# Reshaping a minibinder against an Rrf2 family regulator

The target is an Rrf2 family transcriptional regulator from Erysipelotrichaceae.

Target sequence: MKFSNKSKYGLSAMILLAVYEESNTLKSLISLSEELDISKIYLEQVFSQLKANDLVVSIKGPKGGYKLARKAKDISVYHILEATEKTLFEVEESGARNIDKVISSSICEPFQDKIHTFFSSISLVELKEQYEGLNFNDSFMYYL

Starting minibinder: NDGEPIDLEEYHALLDRLFDAMRNGEKDEARRTARRIQNGLPEEVRKQKEIPIMEDVVDFHFN

The predicted pose of the binder on its target:
């Protein structure tokens, strides 16, 4: 099982929305499609999931678009992954056998807890700052 | 080394090592640790959906 392109596109779109957060700039799916080089139809599917999970809000009208539903500092990578990778992060119904329950509780749940802890520790604002500062970080390393 | 069984104590230690490597940007160490876990678990355990995704989590983080 692999992470889908939905999570990568979801992360990319959310980073761009975080860049525009402080200016209150709304981003249309057409604009995001052009910036990210992702089909508008595919972005519609991704944003349907992001909206259903309260990560973005849509604003109707000719000047409408999307913005973050919460501050970027309050959104984690885990929130975005959970919204876009439903089957990956849903609590799986374990088999009825006792060995299935042992595998779930002793192996699968600890791994899922590590995933949750790791990606919850990475905020969207941190990714935005890494994105905005990529050339600055390279320039800073250049002077060292 | 890849085929040696691991117990639950080793499993938790390897999980910690895996996610520490990911946090520190140590791509090759993270990939090696993920393989060690996957190869050290019993075959019945490895066939569960969550277990085969460890390398995918590593690849997602670094790609």
């Amino acid at each position: 099982m692999k992470f889908s392109n939905k999570s990568k596109y979801g992360l990319s779109a959310m980073i761009l929305l975080a860049v525009y957060e402080e200016s209150n700039t709304l981003k249309s799916l057409i604009s995001l499609s052009e910036e990210l080089d992702i089909s508008k139809i595919y972005l519609e599917q991704v944003f349907s999931q992001l909206k259903a999970n309260d990560l973005v809000v849509s604003i109707k009208g000719p000047k409408g678009g999307y913005k973050l539903a919460r501050k970027a500092k309050d959104i984690s990578v885990y929130h975005i992954l959970e919204a876009t990778e439903k089957t990956l992060f849903e609590v799986e119904e374990s088999g009825a056998r006792n060995i299935d329950k042992v595998i779930s509780s002793s192996i699968c749940e600890p791994f899922q807890d590590k995933i949750h802890t790791f990606f919850s520790s990475i905020s969207l604002v941190e990714l935005k700052e890494q994105y905005e500062g990529l050339n600055f970080n390279d320039s800073f390393m250049y002077y060292l | 080394n890849d085929g040696e069984p691991i117990d639950l104590e080793e499993y938790h230690a390897l999980l910690d090592r895996l996610f520490d490597a990911m946090r520190n940007g140590e791509k090759d160490e993270a990939r090696r640790t993920a393989r060690r876990i996957q190869n050290g678990l019993p075959e019945e355990v490895r066939k569960q959906k969550e277990i085969p995704i460890m390398e995918d989590v590593v690849d997602f983080h670094f790609n």

All structures and binding outcomes here are predictions, with no measurements behind them.

## Helix 1 and its neighbours

The first step is L15M/E44D/V45D. Binder Leu15 rests on target Pro110 and Phe111, Glu44 grazes target Ile99 and Ile103, and Val45 meets target Ile103 and Ile107. By the model's reckoning, the variant binds far more weakly than the incumbent, our starting design. It cannot be placed reliably. Aspartate against isoleucines is a plausible liability, though the mutations cannot be separated.

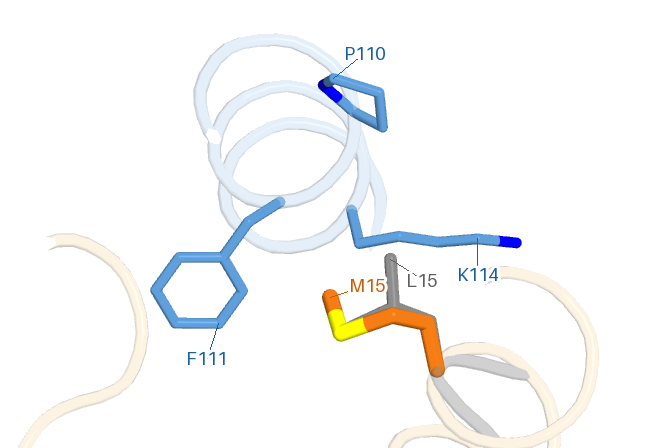
L15M, laid onto the earlier pose, with the old side chain gray, the new one orange, and target Pro110, Phe111 and Lys114 blue. The close-ups each come from a single predicted structure, whose polar contacts are dashed; the description keeps to bonds found in a majority of the models.

M22S changes a helix 1 methionine that leans on target Phe118. The variant behaves in the model as a severely compromised binder, with no dependable placement. Serine is probably too small and polar to cover the ring, although it could also weaken the binder's own fold.

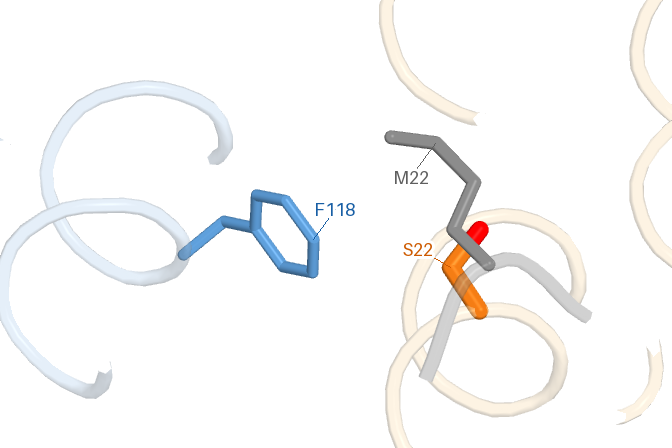
M22S beside target Phe118.

L15A/F19Y/I53V alters Leu15 again, along with binder Phe19, which lies among target Phe111, Lys114, Ile115 and Phe118, and loop residue Ile53, which touches target Met1 and Phe111. The predicted effect on binding is strongly negative. The docking is again uncertain; trimming hydrophobic side chains and adding a hydroxyl may all spoil the fit around target Phe111.

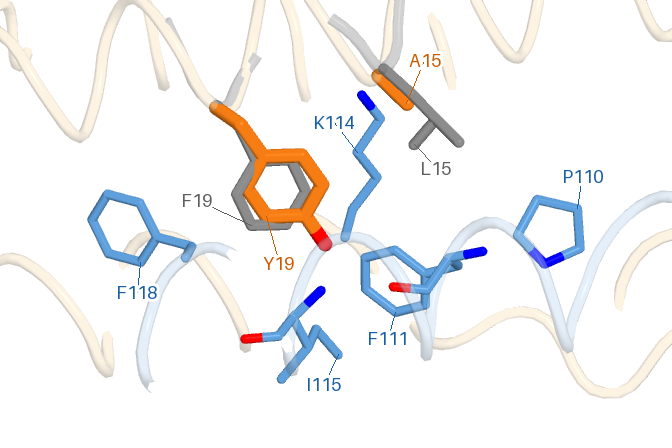
F19Y and L15A, laid onto the earlier pose, with target Pro110, Phe111, Lys114, Ile115 and Phe118.

## Helix 4 and the target's phenylalanines

M54F replaces a helix 4 methionine lying against target Phe111. Predicted affinity increases, and this variant becomes the incumbent. Binder Phe54 keeps the same partner, so a rigid aromatic ring presumably fits it better than a flexible chain. Elsewhere, binder Arg23 gains a hydrogen bond to target Ser121, while binder Val45 leaves target Ile103 and Ile107.

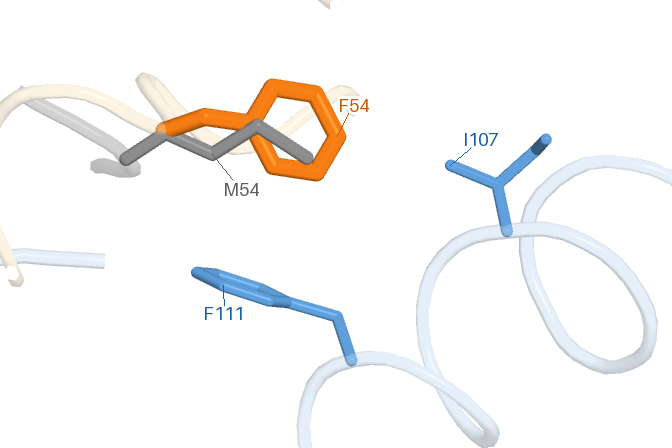
M54F with target Ile107 and Phe111.

Next comes G3S/K47E/H61W. Binder Gly3 and Lys47 have no lasting contact with the target, while His61 in helix 4 touches target Phe118. The model rates the variant a stronger binder than the incumbent, and all three mutations carry forward. Binder Trp61 spreads across target Phe118, Phe119 and Ile122. Its broad indole is the likeliest contributor, since the other two positions remain off the interface, but it is not tested alone.

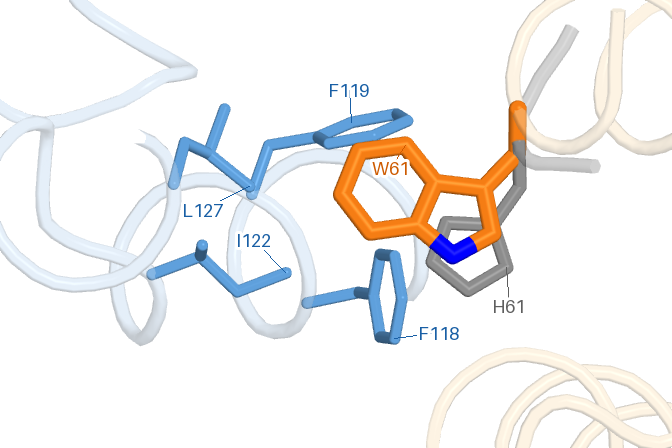
H61W with target Phe118, Phe119, Ile122 and Leu127.

## Helix 3 and the isoleucine patch

V45A shortens a helix 3 valine that now touches target Ile99. The variant behaves in the model much like the incumbent, which stays. Binder Ala45 meets target Ile103 instead, and binder Gln48 gains a hydrogen bond to target Asp100. This edge seems able to trade one contact for another.

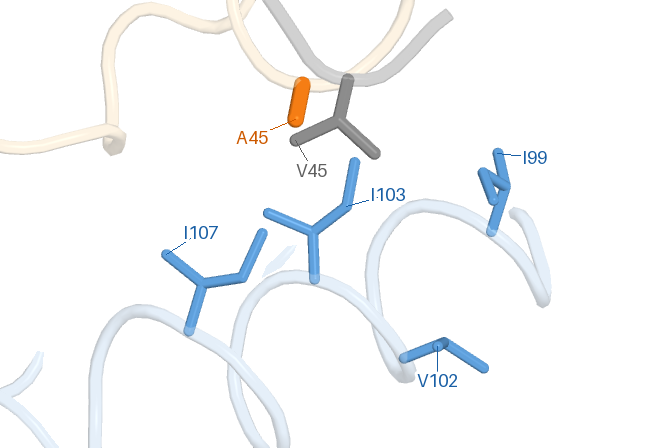
V45A with target Ile99, Val102, Ile103 and Ile107.

In E44F/Q48F/I53M, binder Glu44 starts against target Ile99, Gln48 hydrogen-bonds to target Arg97 and touches Ile99 and Ile103, and Ile53 now has no steady partner. The computed effect on binding is negative. Binder Phe44 covers target Ile99 and Ile103, Phe48 meets target Asp100, Ile103 and Cys108, and Met53 brushes target Met1. Losing the glutamine's hydrogen bond may matter, but the contacts do not settle it.

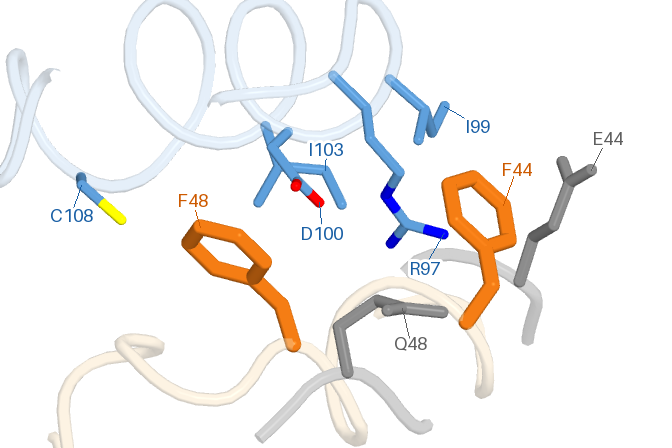
Q48F and E44F with target Arg97, Ile99, Asp100, Ile103 and Cys108.

M22L/V45A/Q48F revisits binder Met22 on target Phe118, Val45 on target Ile99, and Gln48 with its bond to target Arg97. Predicted affinity is maintained, and the incumbent stays. Binder Leu22 still covers target Phe118, supporting the idea that this position needs hydrophobic bulk. Ala45 and Phe48 repeat their earlier contacts, so phenylalanine at 48 is tolerable in some company, perhaps helped by a new hydrogen bond from binder Asp56 to the backbone of target Phe3.

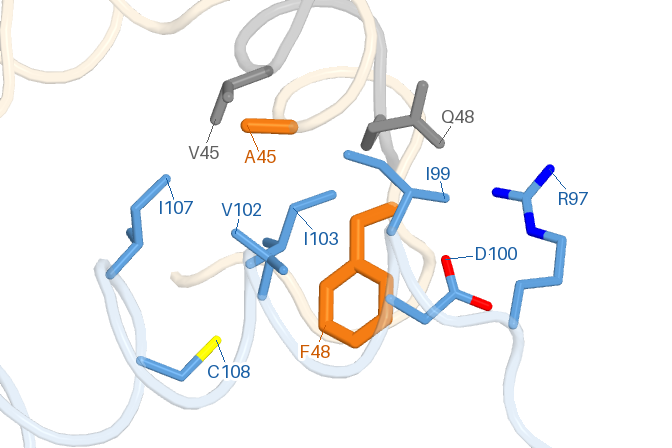
Q48F and V45A with target Arg97, Ile99, Asp100, Ile103, Ile107 and Cys108.

## The aromatic residues of helices 1 and 4

Y11K/F54L/F60Y changes three binder rings. Tyr11 hydrogen-bonds to the backbone of target Ile107 and touches Ile107 and Pro110; Phe54 meets target Phe111; and Phe60 sits in a pocket of target Phe3, Ser7, Lys8, Leu81 and Phe119. By the model's reckoning, the variant is a far weaker binder than the incumbent. No trustworthy complex emerges. Lost aromatic surface and a hydroxyl in a largely nonpolar pocket are both suspects.

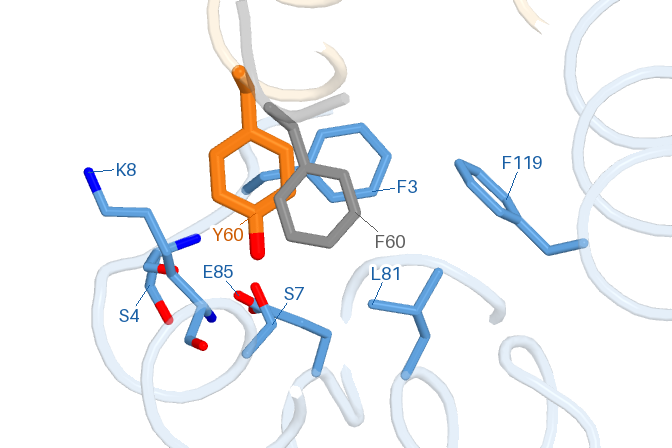
F60Y, laid onto the earlier pose, with target Phe3, Ser7, Lys8, Leu81 and Phe119.

Y11F removes only the hydroxyl that binder Tyr11 offers to the backbone of target Ile107. In the model, the variant is equivalent to the incumbent, which is retained. The hydrogen bond disappears, but the ring still lies on target Ile107 and Pro110, suggesting that the ring does most of the work.

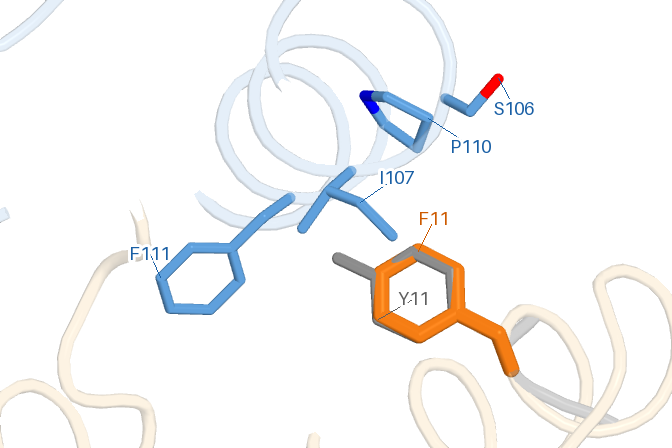
Y11F with target Ser106, Ile107, Pro110 and Phe111.

F54I puts a branched aliphatic residue where binder Phe54 meets target Phe111. The predicted effect on binding is negative. Isoleucine still reaches that ring, but the binder shifts, and its Pro52 and Val57 lose touch with it. Since methionine also does less well, the position appears to want an aromatic shape beyond mere hydrophobicity.

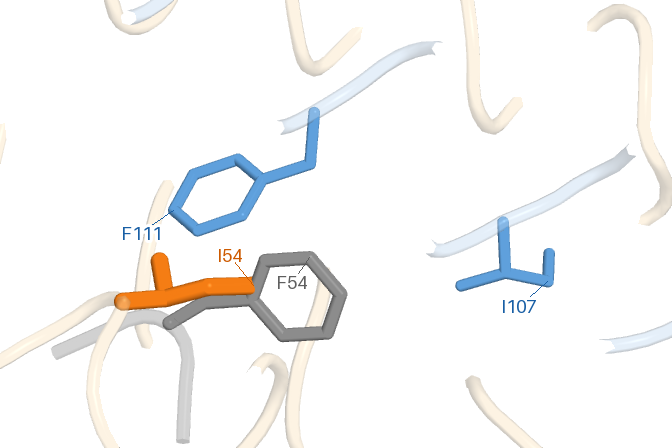
F54I with target Ile107 and Phe111.

F19V/D56I/F60V alters binder Phe19 in its cluster around target Ile115, Asp56 at the fringe of target Met1, Lys2 and Phe3, and Phe60 in its pocket. Computed affinity falls sharply. The binder moves, with Val19 keeping only target Phe118 and Val60 only target Ser7 and Leu81. Binder Ile56 picks up target Phe3 and Leu88, but that probably cannot repay the space the valines leave empty.

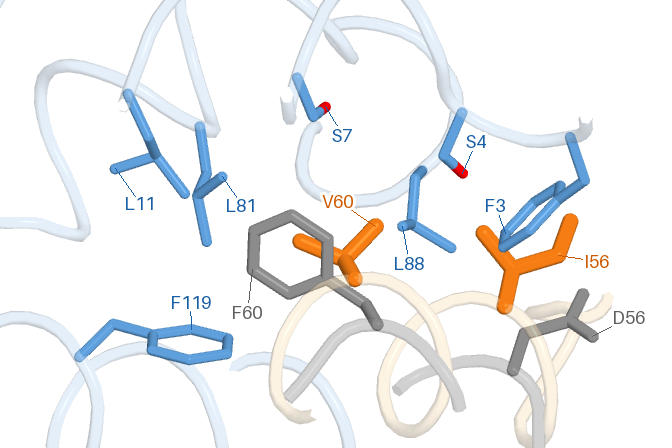
F60V and D56I with target Phe3, Ser7, Leu81, Leu88 and Phe119.

## Around the rim

L8Y/Q48W/W61F changes binder Leu8 on target Ser106, Gln48 between target Arg97, Ile99 and Ile103, and Trp61 across target Phe118, Phe119 and Ile122. The model makes this a weaker binder than the incumbent. Binder Tyr8 finds no stable partner, and Phe61 reaches only target Phe118. Trp48 hydrogen-bonds to target Asp100 and contacts Ile103, Ser104 and Cys108, apparently too little to offset the coverage lost elsewhere.

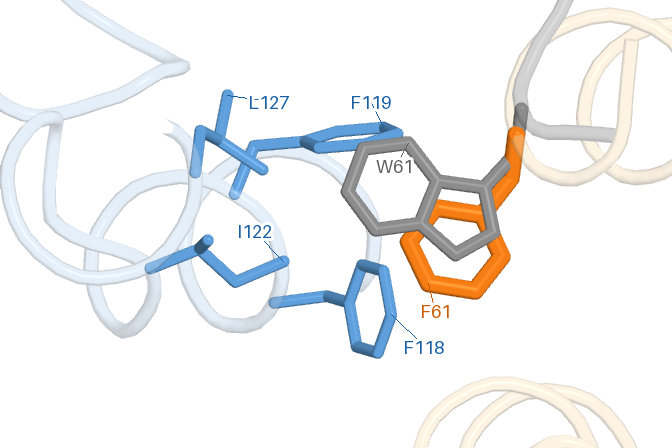
W61F with target Phe118, Phe119, Ile122 and Leu127.

E44F/I53M/F62L involves binder Glu44, against target Ile99, and Ile53 and Phe62, neither steadily touching the target. The variant behaves in the model as an improved binder and becomes the incumbent. Binder Phe44 gives target Ile99 a nonpolar partner, Met53 skims target Met1, and Leu62 stays clear. Binder Leu41 also regains target Ile107, and Trp61 reaches target Val77. E44F and I53M previously lost ground alongside Q48F, so keeping Gln48 may help, or F62L may act indirectly.

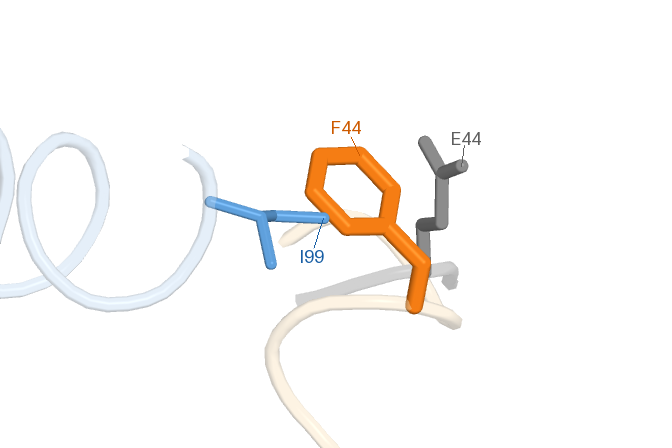
E44F beside target Ile99.

## The central face and the Phe3 pocket

Y11W enlarges binder Tyr11, which lies on target Ile107 and bonds to its backbone. The predicted effect on binding is strongly negative. The indole bonds to the backbone of target Ser106 instead and touches Ile107 and Phe111, while binder Val57 loses target Phe111 and Phe119. Since phenylalanine is tolerated here, bulk is the likely problem, perhaps nudging helix 4 out of place.

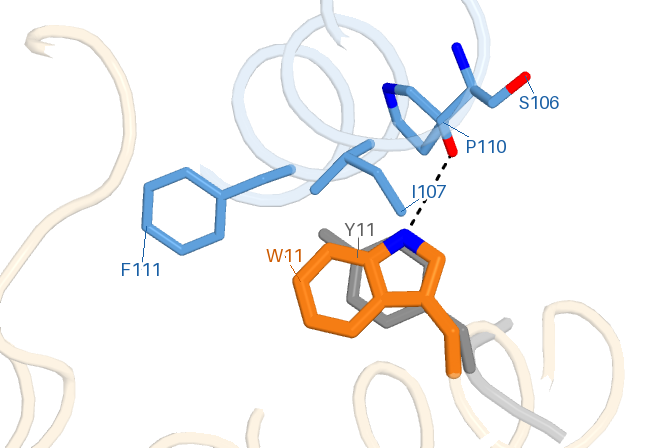
Y11W with target Ser106, Ile107, Pro110 and Phe111.

L15I/D56R/F60E changes binder Leu15 on target Pro110, Phe111 and Lys114, Asp56 beside the target's N-terminus, and Phe60, whose pocket now includes target Leu11. Modelled affinity drops steeply. Binder Ile15 keeps its partners and Arg56 meets target Met1 and Lys2. Glu60 abandons the pocket, touching target Lys2 and bonding to the backbone of Phe3. The vacated hydrophobic site is the most probable cause.

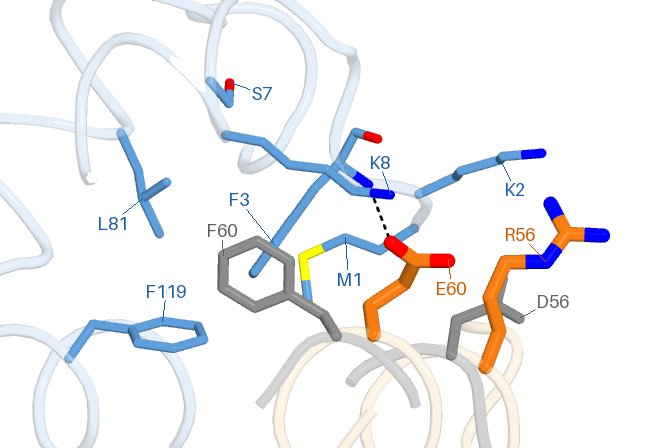
F60E and D56R with target Met1, Lys2, Phe3, Ser7, Lys8, Leu81 and Phe119.

L15N/R23N/D56E targets binder Leu15 and Asp56 in those same settings, plus Arg23, which lies along target Phe118 and bonds to Ser121. By the model's reckoning, the variant binds far more weakly than the incumbent. Its position on the target is unresolved. Asparagine plausibly suits neither site, being polar where leucine covers a hydrophobic surface and too short to match arginine's reach.

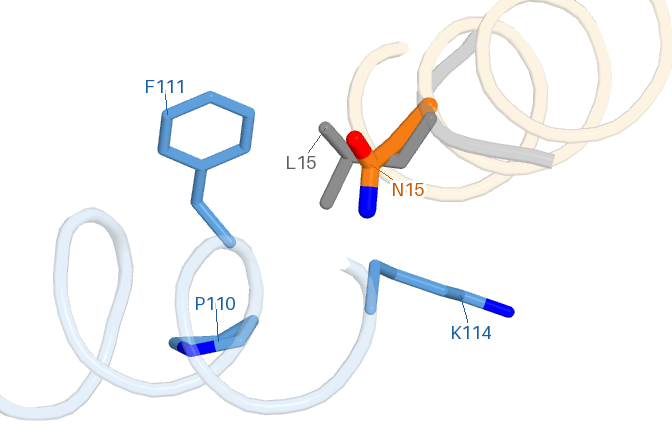
L15N, laid onto the earlier pose, with target Pro110, Phe111 and Lys114.

L41E/F54L/F60W changes binder loop residue Leu41 on target Ile107, Phe54 on target Phe111, and Phe60 in its pocket. The variant behaves in the model as a badly compromised binder. Binder Trp60 retains the pocket contacts and adds a hydrogen bond to target Ser7, but Glu41 disengages. Leu54 still touches target Phe111, while binder Phe19 and Val57 lose it. Loosening around that ring may explain the loss, so tryptophan itself cannot be judged.

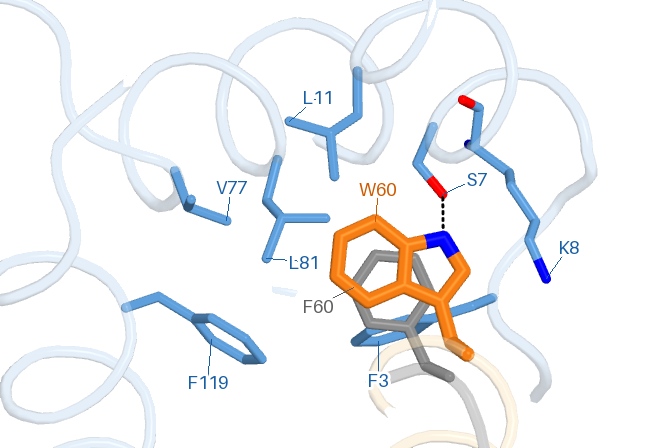
F60W with target Phe3, Ser7, Lys8, Leu11, Val77, Leu81 and Phe119.

## What this target wants

The best design carries G3S/E44F/K47E/I53M/M54F/H61W/F62L. It is predicted to bind far better than the start, with a confidently modelled interface.

Final sequence: NDSEPIDLEEYHALLDRLFDAMRNGEKDEARRTARRIQNGLPEFVREQKEIPMFEDVVDFWLN

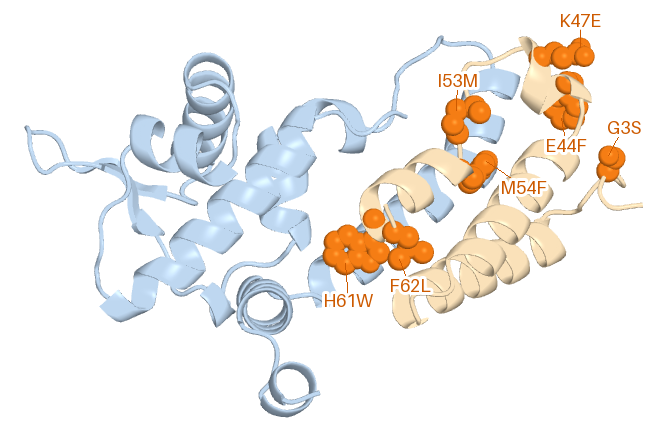
The final complex, target pale blue and binder pale orange, with side chains that differ from the start as orange spheres.

The predictions favor close hydrophobic coverage of the target's face from Ile107 to Phe119. On the binder, single mutations argue for phenylalanine at 54, tyrosine or phenylalanine at 11, and a sizeable nonpolar residue at 22. Combined mutations suggest, less firmly, keeping Leu15 and Phe19 over target Phe111, Phe60 in the pocket by target Phe3, and Trp61 across target Phe118, Phe119 and Ile122.

At the rim, the favored design has Phe44 against target Ile99 and Leu41 against target Ile107, while binder Asp16 forms a salt bridge with target Lys114 and Arg23 bonds to target Ser121. Binder positions 45 and 48 allow some variation. The predictions discourage tryptophan at 11, serine at 22 and isoleucine at 54, and, more tentatively, shrinking the central hydrophobic side chains or putting polar or charged groups in their place.